Editing a minibinder against a bacterial SCP2 domain

Target, a bacterial SCP2 domain-containing protein: MALSFPSLEWVEEFKRQINSSEGYKKAGATWTAGPVALIISAKPEIGLNEDWGIWLDLHQGICRDAKRVSFEEAQKAPFCITGGYARWKQVIKKELGPVKGMMQGKLRLKGDLPTIVRYIKASQELVECTTRIETKFLDE

Starting binder: QEFYLKDENFEFYLYEYFEYYYGGEEVKTYAFEINDVLIVARIRGNKVKLYMAYEDEDGNYKSEVREFEADSLKEVFEKAKEFVEEILQ

In silico complex, binder last:
């Protein structure tokens, strides 16, 4: 059954995929830098009428919690990555690497970019997790 | 601020540059790419930390940190080029 991106069901499945991923468990094993928030910017043209934040409580290779948050709450994370719907769709489809996207300004990072670069394999593994979610996109 | 430089052996893209103060010290950060090696240079005075990430021949992502002193941005980019040459050998 396909899950809409974004949706509460999609976020819960993302948590499940992260926590069943041996690749992420290994690549993120040393991560203690705190939660990572992802913001999908509003795009009313496709029915996304407000910013949609995803909070990932990542710790030592485990996602301890995954939930929807407001834009304001997401900004409190030590790492907050903002992008338009099309950019996140490219990330999920493996058409845009998230670290390269941050460096190119296609995704906006609030947080320590060198730390993100050091954990590039962990970010690759998180993208792999999203590819295992049967996703329905709002603009299709 | 993105630009592209190509020569015989290198493709160079400068993506971002910004400055800020941390603990009363100016910190300059440059995000750029040389031959698909992703690089962030963090500069405090003449001390440089170069954070590099790349994909190896097997498709696995790797990261490395190099530290050195440089008196100019030109020296930072030249050292980065040297490290990319080492990585891609």

The site was a mostly helical patch of the target, with hydrophobic M103, L113, P114, V117 and I120 among charged K100, D112, R118 and K121. The binder covered it with a beta sheet. Binder Y15, A31 and L38 met M103, V40 and Y51 met P114, and A53 and Y61 met I120. E33 and R42 formed salt bridges with K100 and D112, and S63 hydrogen-bonded to the backbone of R118. Throughout, residues numbered above 89 belong to the target, and all edits are in the binder.

Structures and effects alike were computed by comparing modelled interfaces, and none was measured. Each mutant was built on the running best and compared with it.

The first mutant, L38D with Y51G and Y61R, was a large predicted loss for binding. It had no reliable pose. L38 had lain against target K100 and M103, Y51 against P114, V117 and R118, and Y61 against I120, K121 and Q124. Replacing all three with charges or glycine probably stripped away too much hydrophobic surface.

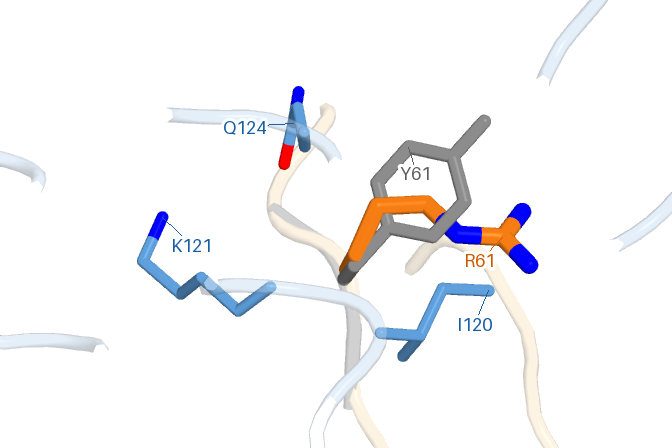
Y61R laid onto the earlier pose near I120, K121 and Q124, with the old side chain gray, the new one orange and target residues blue. In every panel, a dashed line is a polar contact in that particular model; only those that persist from model to model count as bonds in the text.

The V40A, N60E mutant was predicted to be a stronger binder and became the running best. In the fourth strand, A40 kept valine's contacts with target L113 and P114, while binder T29 gained P114 and V65 lost its packing on R118. The smaller side chain may have let the sheet settle closer. E60 only grazed K121, though the opposite charges could have helped.

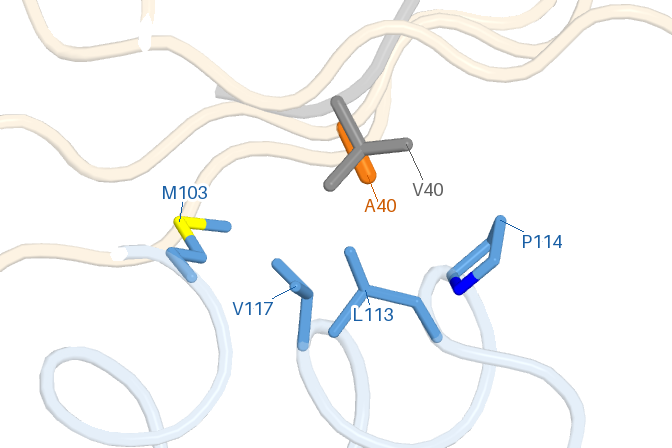
V40A beside target M103, L113, P114 and V117.

With A31Y and S63L, predicted affinity fell sharply, and no dependable pose emerged. A31 had sat at the fringe of target M103 and L113, and S63 had bonded to the R118 backbone. Both replacements added bulk and leucine removed the hydroxyl, so crowding or the missing bond could have contributed.

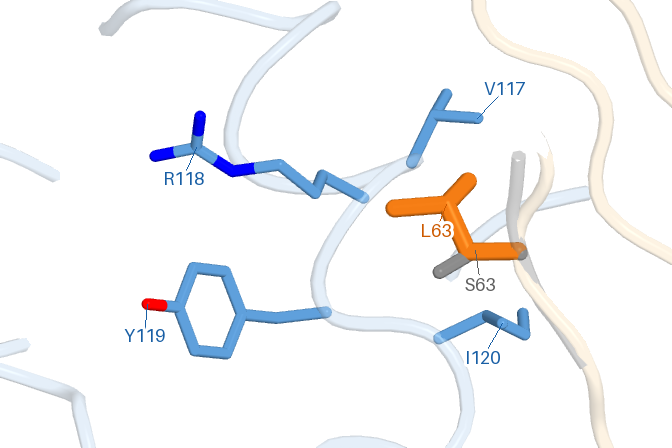
S63L laid onto the earlier pose near target V117, R118, Y119 and I120.

A53D with K62L was a heavy loss for modelled binding. The complex could not be placed with confidence. A53, in the fifth strand, had touched target I120, which K62 barely reached. A carboxylate pressed against isoleucine would shed water without finding a partner, making A53D the likelier cause.

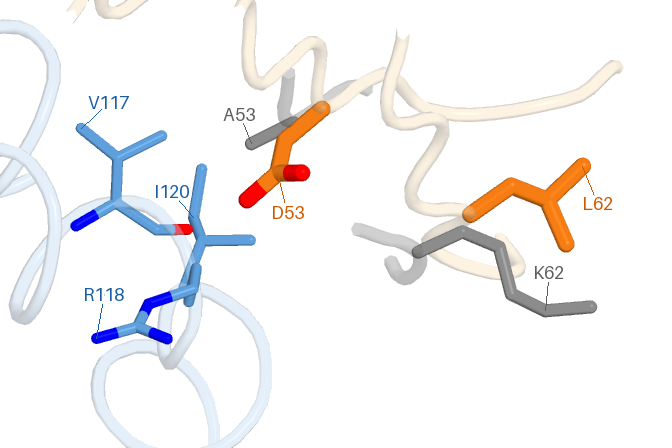
A53D and K62L near target V117, R118 and I120.

The Y20F, L38F mutant was a much weaker binder in the prediction. Position 20 had no steady contact before or after. F38 kept leucine's contacts with target V99, K100 and M103 and reached I120 too, but binder Y51 lost V117. The ring may have propped the sheet away from the target.

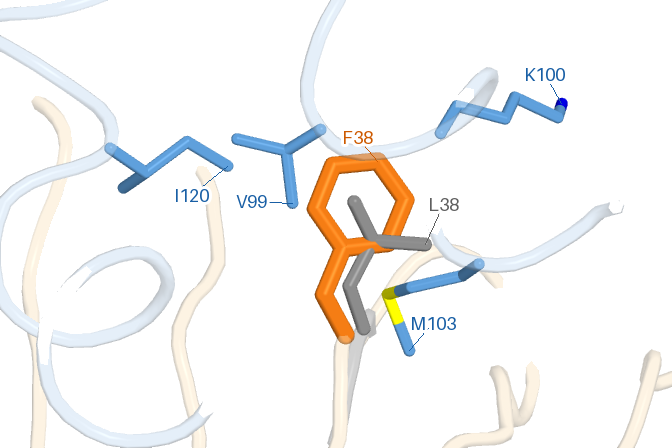
L38F among target V99, K100, M103 and I120.

Predicted affinity went down for R42K with V65L. K42 retained both the salt bridge with target D112 and the packing on P114, and L65 gave up only a faint touch on R118. The contacts explained little, although arginine's flat guanidinium may suit a carboxylate and a proline ring better than lysine's amine does.

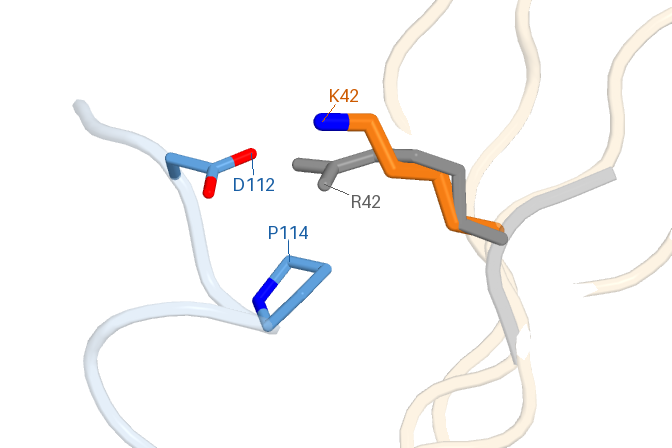
R42K beside target D112 and P114.

I39Y with S63W came out as a large computed loss for binding. Position 39 still only brushed target M103. W63 lay against R118 without serine's backbone hydrogen bond, and binder Y51 lost V117, suggesting that the indole was too bulky there. A new salt bridge from binder D36 to K100 did not compensate.

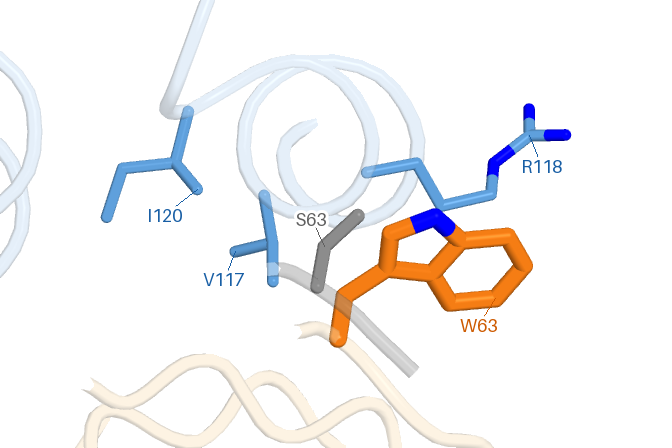
S63W near target V117, R118 and I120.

The Y15F, A53L mutant was expected to bind far more weakly than the running best. Its pose was unresolved. Y15, in the second strand, had covered target M103 and Q104, and phenylalanine removed only its hydroxyl. Leucine added three carbons where A53 already touched I120, so crowding seemed the more plausible explanation.

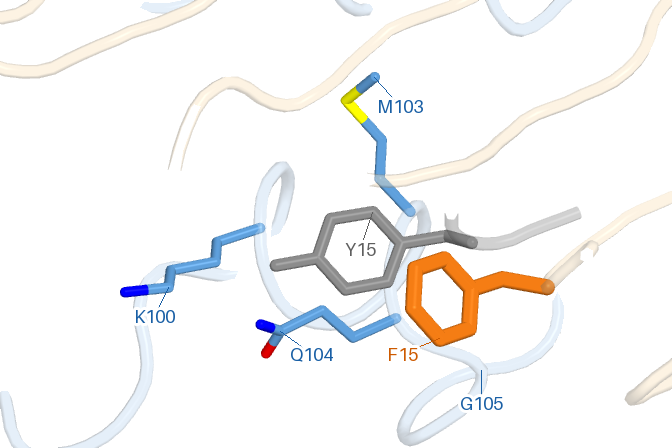
Y15F near target K100, M103, Q104 and G105.

Predicted affinity dropped steeply with D36Y, A40Y and Y61E, again without a trustworthy pose. Loop residue D36 had scarcely met target K100. Y40 put a ring where a methyl group had fitted against L113 and P114, and E61 removed the ring lying on I120, K121 and Q124. Either could have disrupted the fit.

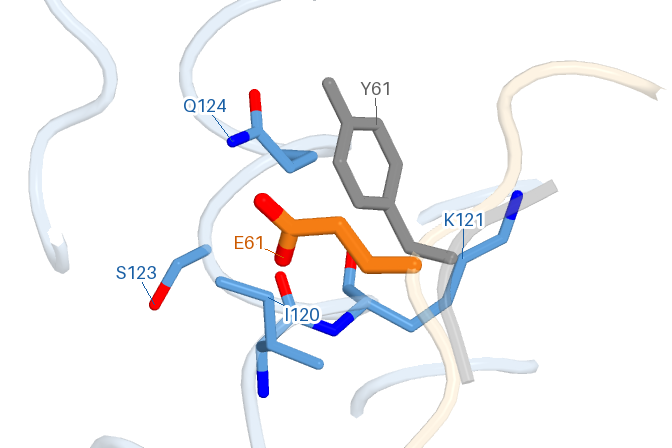
Y61E laid onto the earlier pose near target I120, K121, S123 and Q124.

Y15R, L38M and A53V together were a major predicted loss for binding. R15 gave up packing on target M103 and Q104, M38 traded V99 for I120, and V53 added V117. Binder Y17 and E33 found new partners, but A40 lost P114, Y51 lost V117 and Y61 lost K121. The new contacts apparently could not replace the original fit.

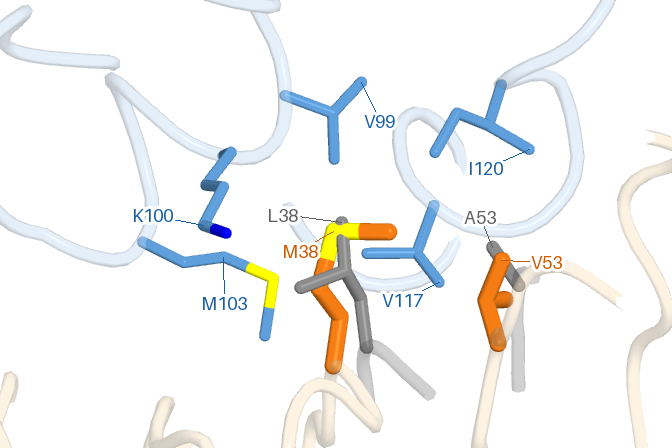
L38M and A53V near target V99, K100, M103, V117 and I120.

The E2H, L5F, A53G mutant was a stronger binder as modelled and became the running best. Positions 2 and 5 had no steady target contact in either form. G53 only skimmed V117 and I120, where alanine had packed on I120. Given the larger residues tried there, extra room was a plausible benefit, though the distant edits might have contributed.

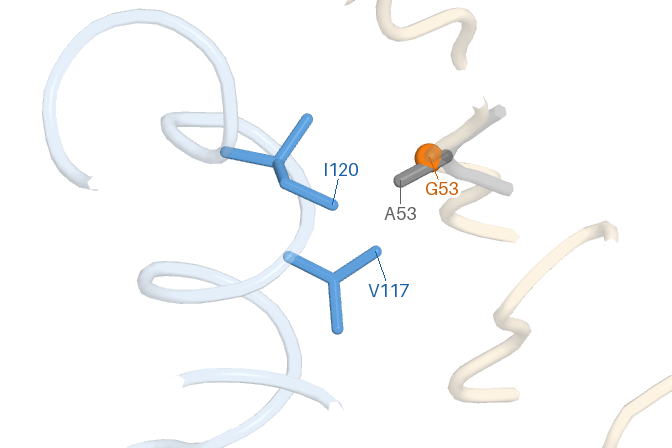
A53G facing target V117 and I120.

For L38E with S63V, computed affinity went far down. E38 made a salt bridge with target K100 and a hydrogen bond with Q104, but left V99 and M103. The pose shifted: V63 moved from R118 to V117, binder Y15 and A31 lost M103, and T29 lost P114. The polar bonds seemed a poor exchange for leucine's hydrophobic fit.

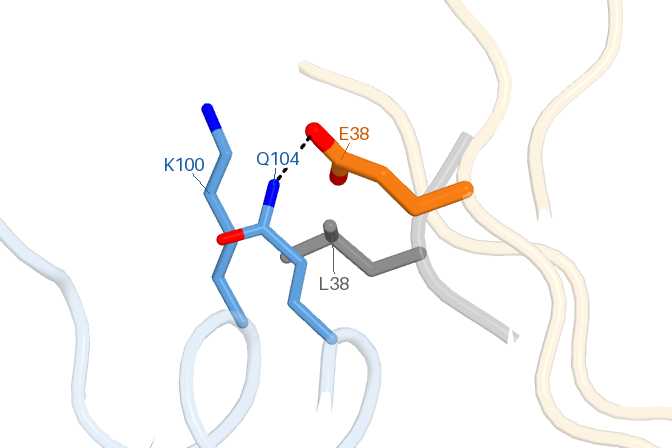
L38E with target K100 and Q104, the old binder laid onto the new pose.

Y30Q with K49E was a predicted gain for binding and was carried forward as the running best. Neither position, in the third and fifth strands, touched the target steadily before or after. The contacts did not explain the result, though a more negative binder might suit this lysine- and arginine-bearing site.

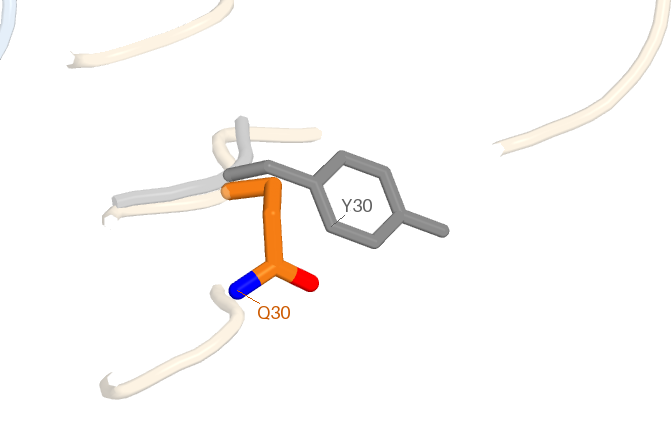
Y30Q, with no target residue close enough to be drawn.

The E33M, S63A mutant was predicted to be a weaker binder. M33 still lay against target K100 but could not form a salt bridge, and A63 touched R118 without bonding to its backbone. Binder A31 also lost M103. Two polar links went at once, so their costs could not be separated.

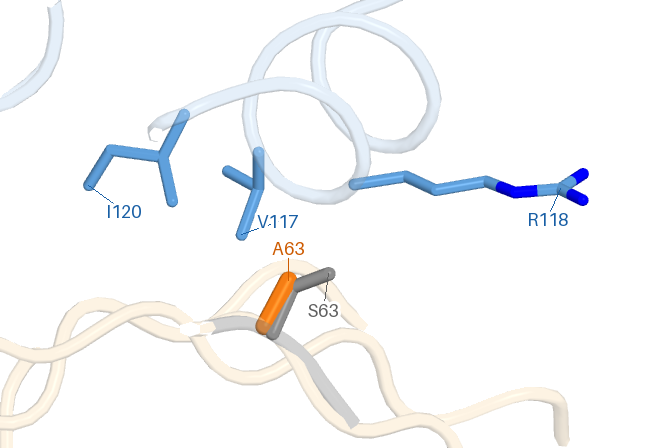
S63A near target V117, R118 and I120.

Modelled affinity declined with E16M, A40V and Y54Q. M16 gained packing on target M103 and L113, Q54 remained marginal to I120, and binder E55 picked up G97 and V99. Restoring V40 preserved the L113 and P114 contacts, but binder T29 lost P114, which it had gained when alanine came in. That supported a preference for a small residue at 40.

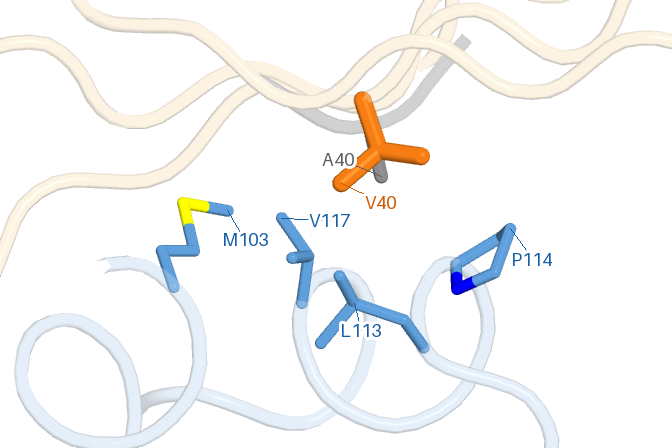
A40V beside target M103, L113, P114 and V117.

E60W, Y61I and S63V together were about binding-neutral in the prediction and were not kept. E60 had by then formed a salt bridge with target K121, which tryptophan lost. I61 held K121 and Q124 but not I120, V63 touched R118 without the hydrogen bond, and binder L38 lost V99. New contacts from binder E16 to M103 and G105, including a backbone hydrogen bond with M103, may have offset these losses.

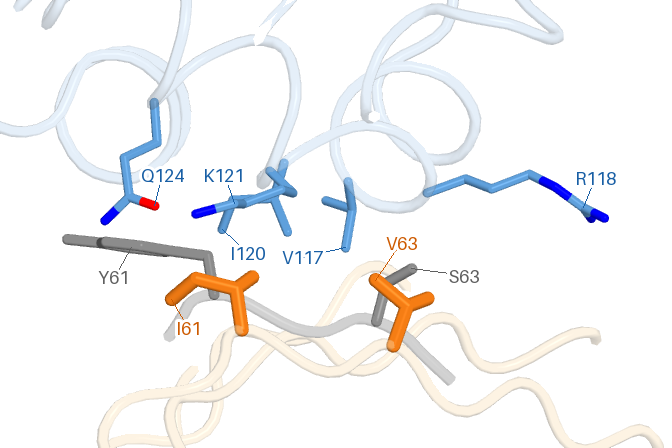
Y61I and S63V near target V117, R118, I120, K121 and Q124.

The Y15F, D36K, K62R mutant was a roughly equivalent binder by computation, leaving the running best unchanged. F15 covered target M103 and Q104 as tyrosine had, while positions 36 and 62 stayed peripheral. The hydroxyl thus looked dispensable, pointing to A53L as the problem in the earlier Y15F mutant.

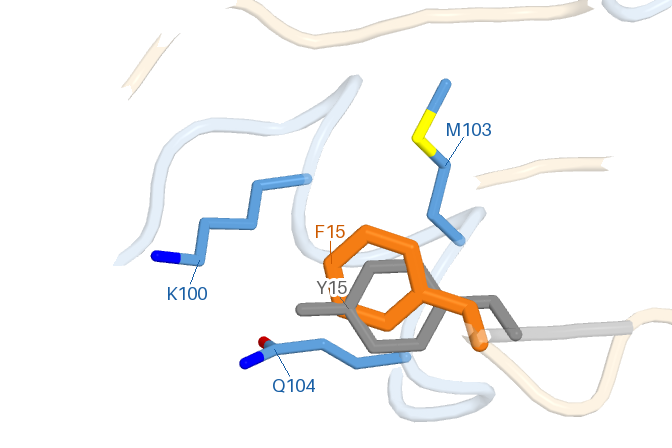
Y15F against target K100, M103 and Q104.

Predicted affinity fell a long way with E16R, L38I and R42T. R16 lost a slight touch on target M103, and I38 kept all of leucine's partners. T42 still met P114, but the salt bridge with D112 was gone. That was the clearest loss, although isoleucine's different branching may also have mattered.

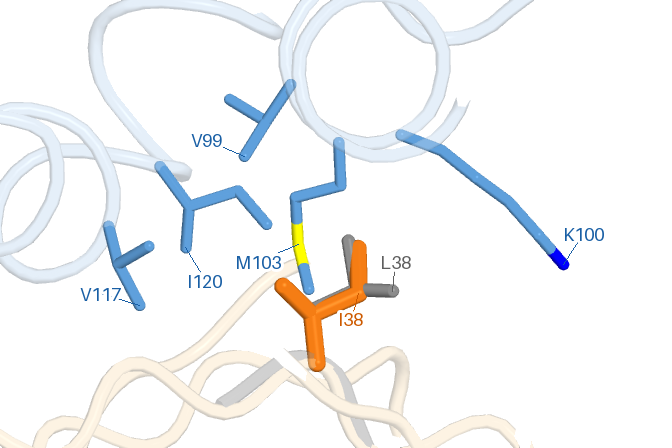
L38I among target V99, K100, M103, V117 and I120.

F3I with I39F was essentially neutral for predicted binding and was not carried forward. Position 3 stayed clear of the target, and F39, like isoleucine, only grazed M103. Binder A40 gained a contact with V117 to no evident benefit.

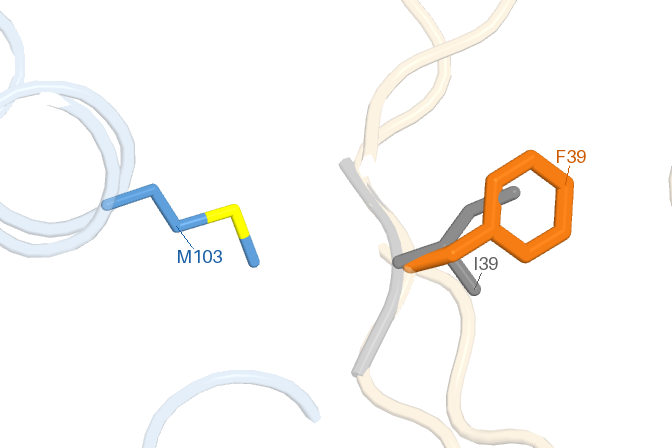
I39F near target M103.

The best design overall was the one reached with Y30Q and K49E, which also carried V40A, N60E, E2H, L5F and A53G. It was predicted to bind far better than the start, with a confidently modelled interface that included a hydrogen bond from binder Y20 to target D112.

Final binder: QHFYFKDENFEFYLYEYFEYYYGGEEVKTQAFEINDVLIAARIRGNKVELYMGYEDEDGEYKSEVREFEADSLKEVFEKAKEFVEEILQ

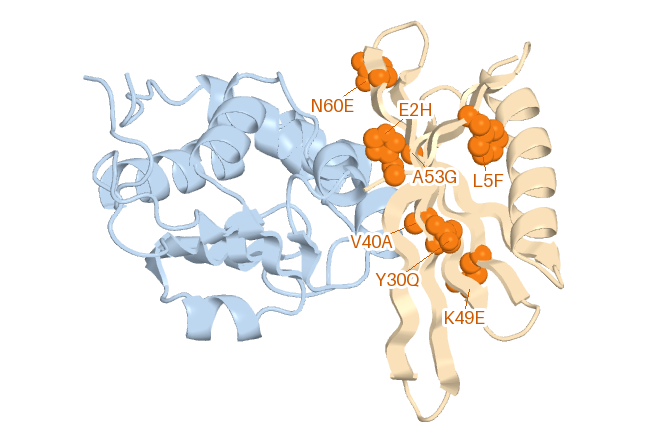
The final complex, with the target pale blue, the binder pale orange and side chains that differ from the start as orange spheres.

The predictions favored a sheet lying close against the target's hydrophobic patch, though every edit was tested alongside others. They favored leucine at binder position 38 against V99, K100 and M103, since every mutant replacing it fared far worse. An aromatic ring at 15 suited M103 and Q104, and Y51 covered P114, V117 and R118. Y61 spanned I120, K121 and Q124, with isoleucine tolerated in one combination. Small residues suited the tight spots: alanine at 31 and 40, and glycine at 53.

Around that core, the predictions favored complementary charges, with R42 for target D112, E33 for K100 and E60 for K121, the last apparently replaceable. Serine at 63 suited the R118 backbone, although its hydrogen bond was not indispensable. They disfavored bulk at 31, 40 and 53, leucine or tryptophan at 63, and charged side chains at 15, 38, 53 or 61, in place of the residues that fitted the hydrophobic patch.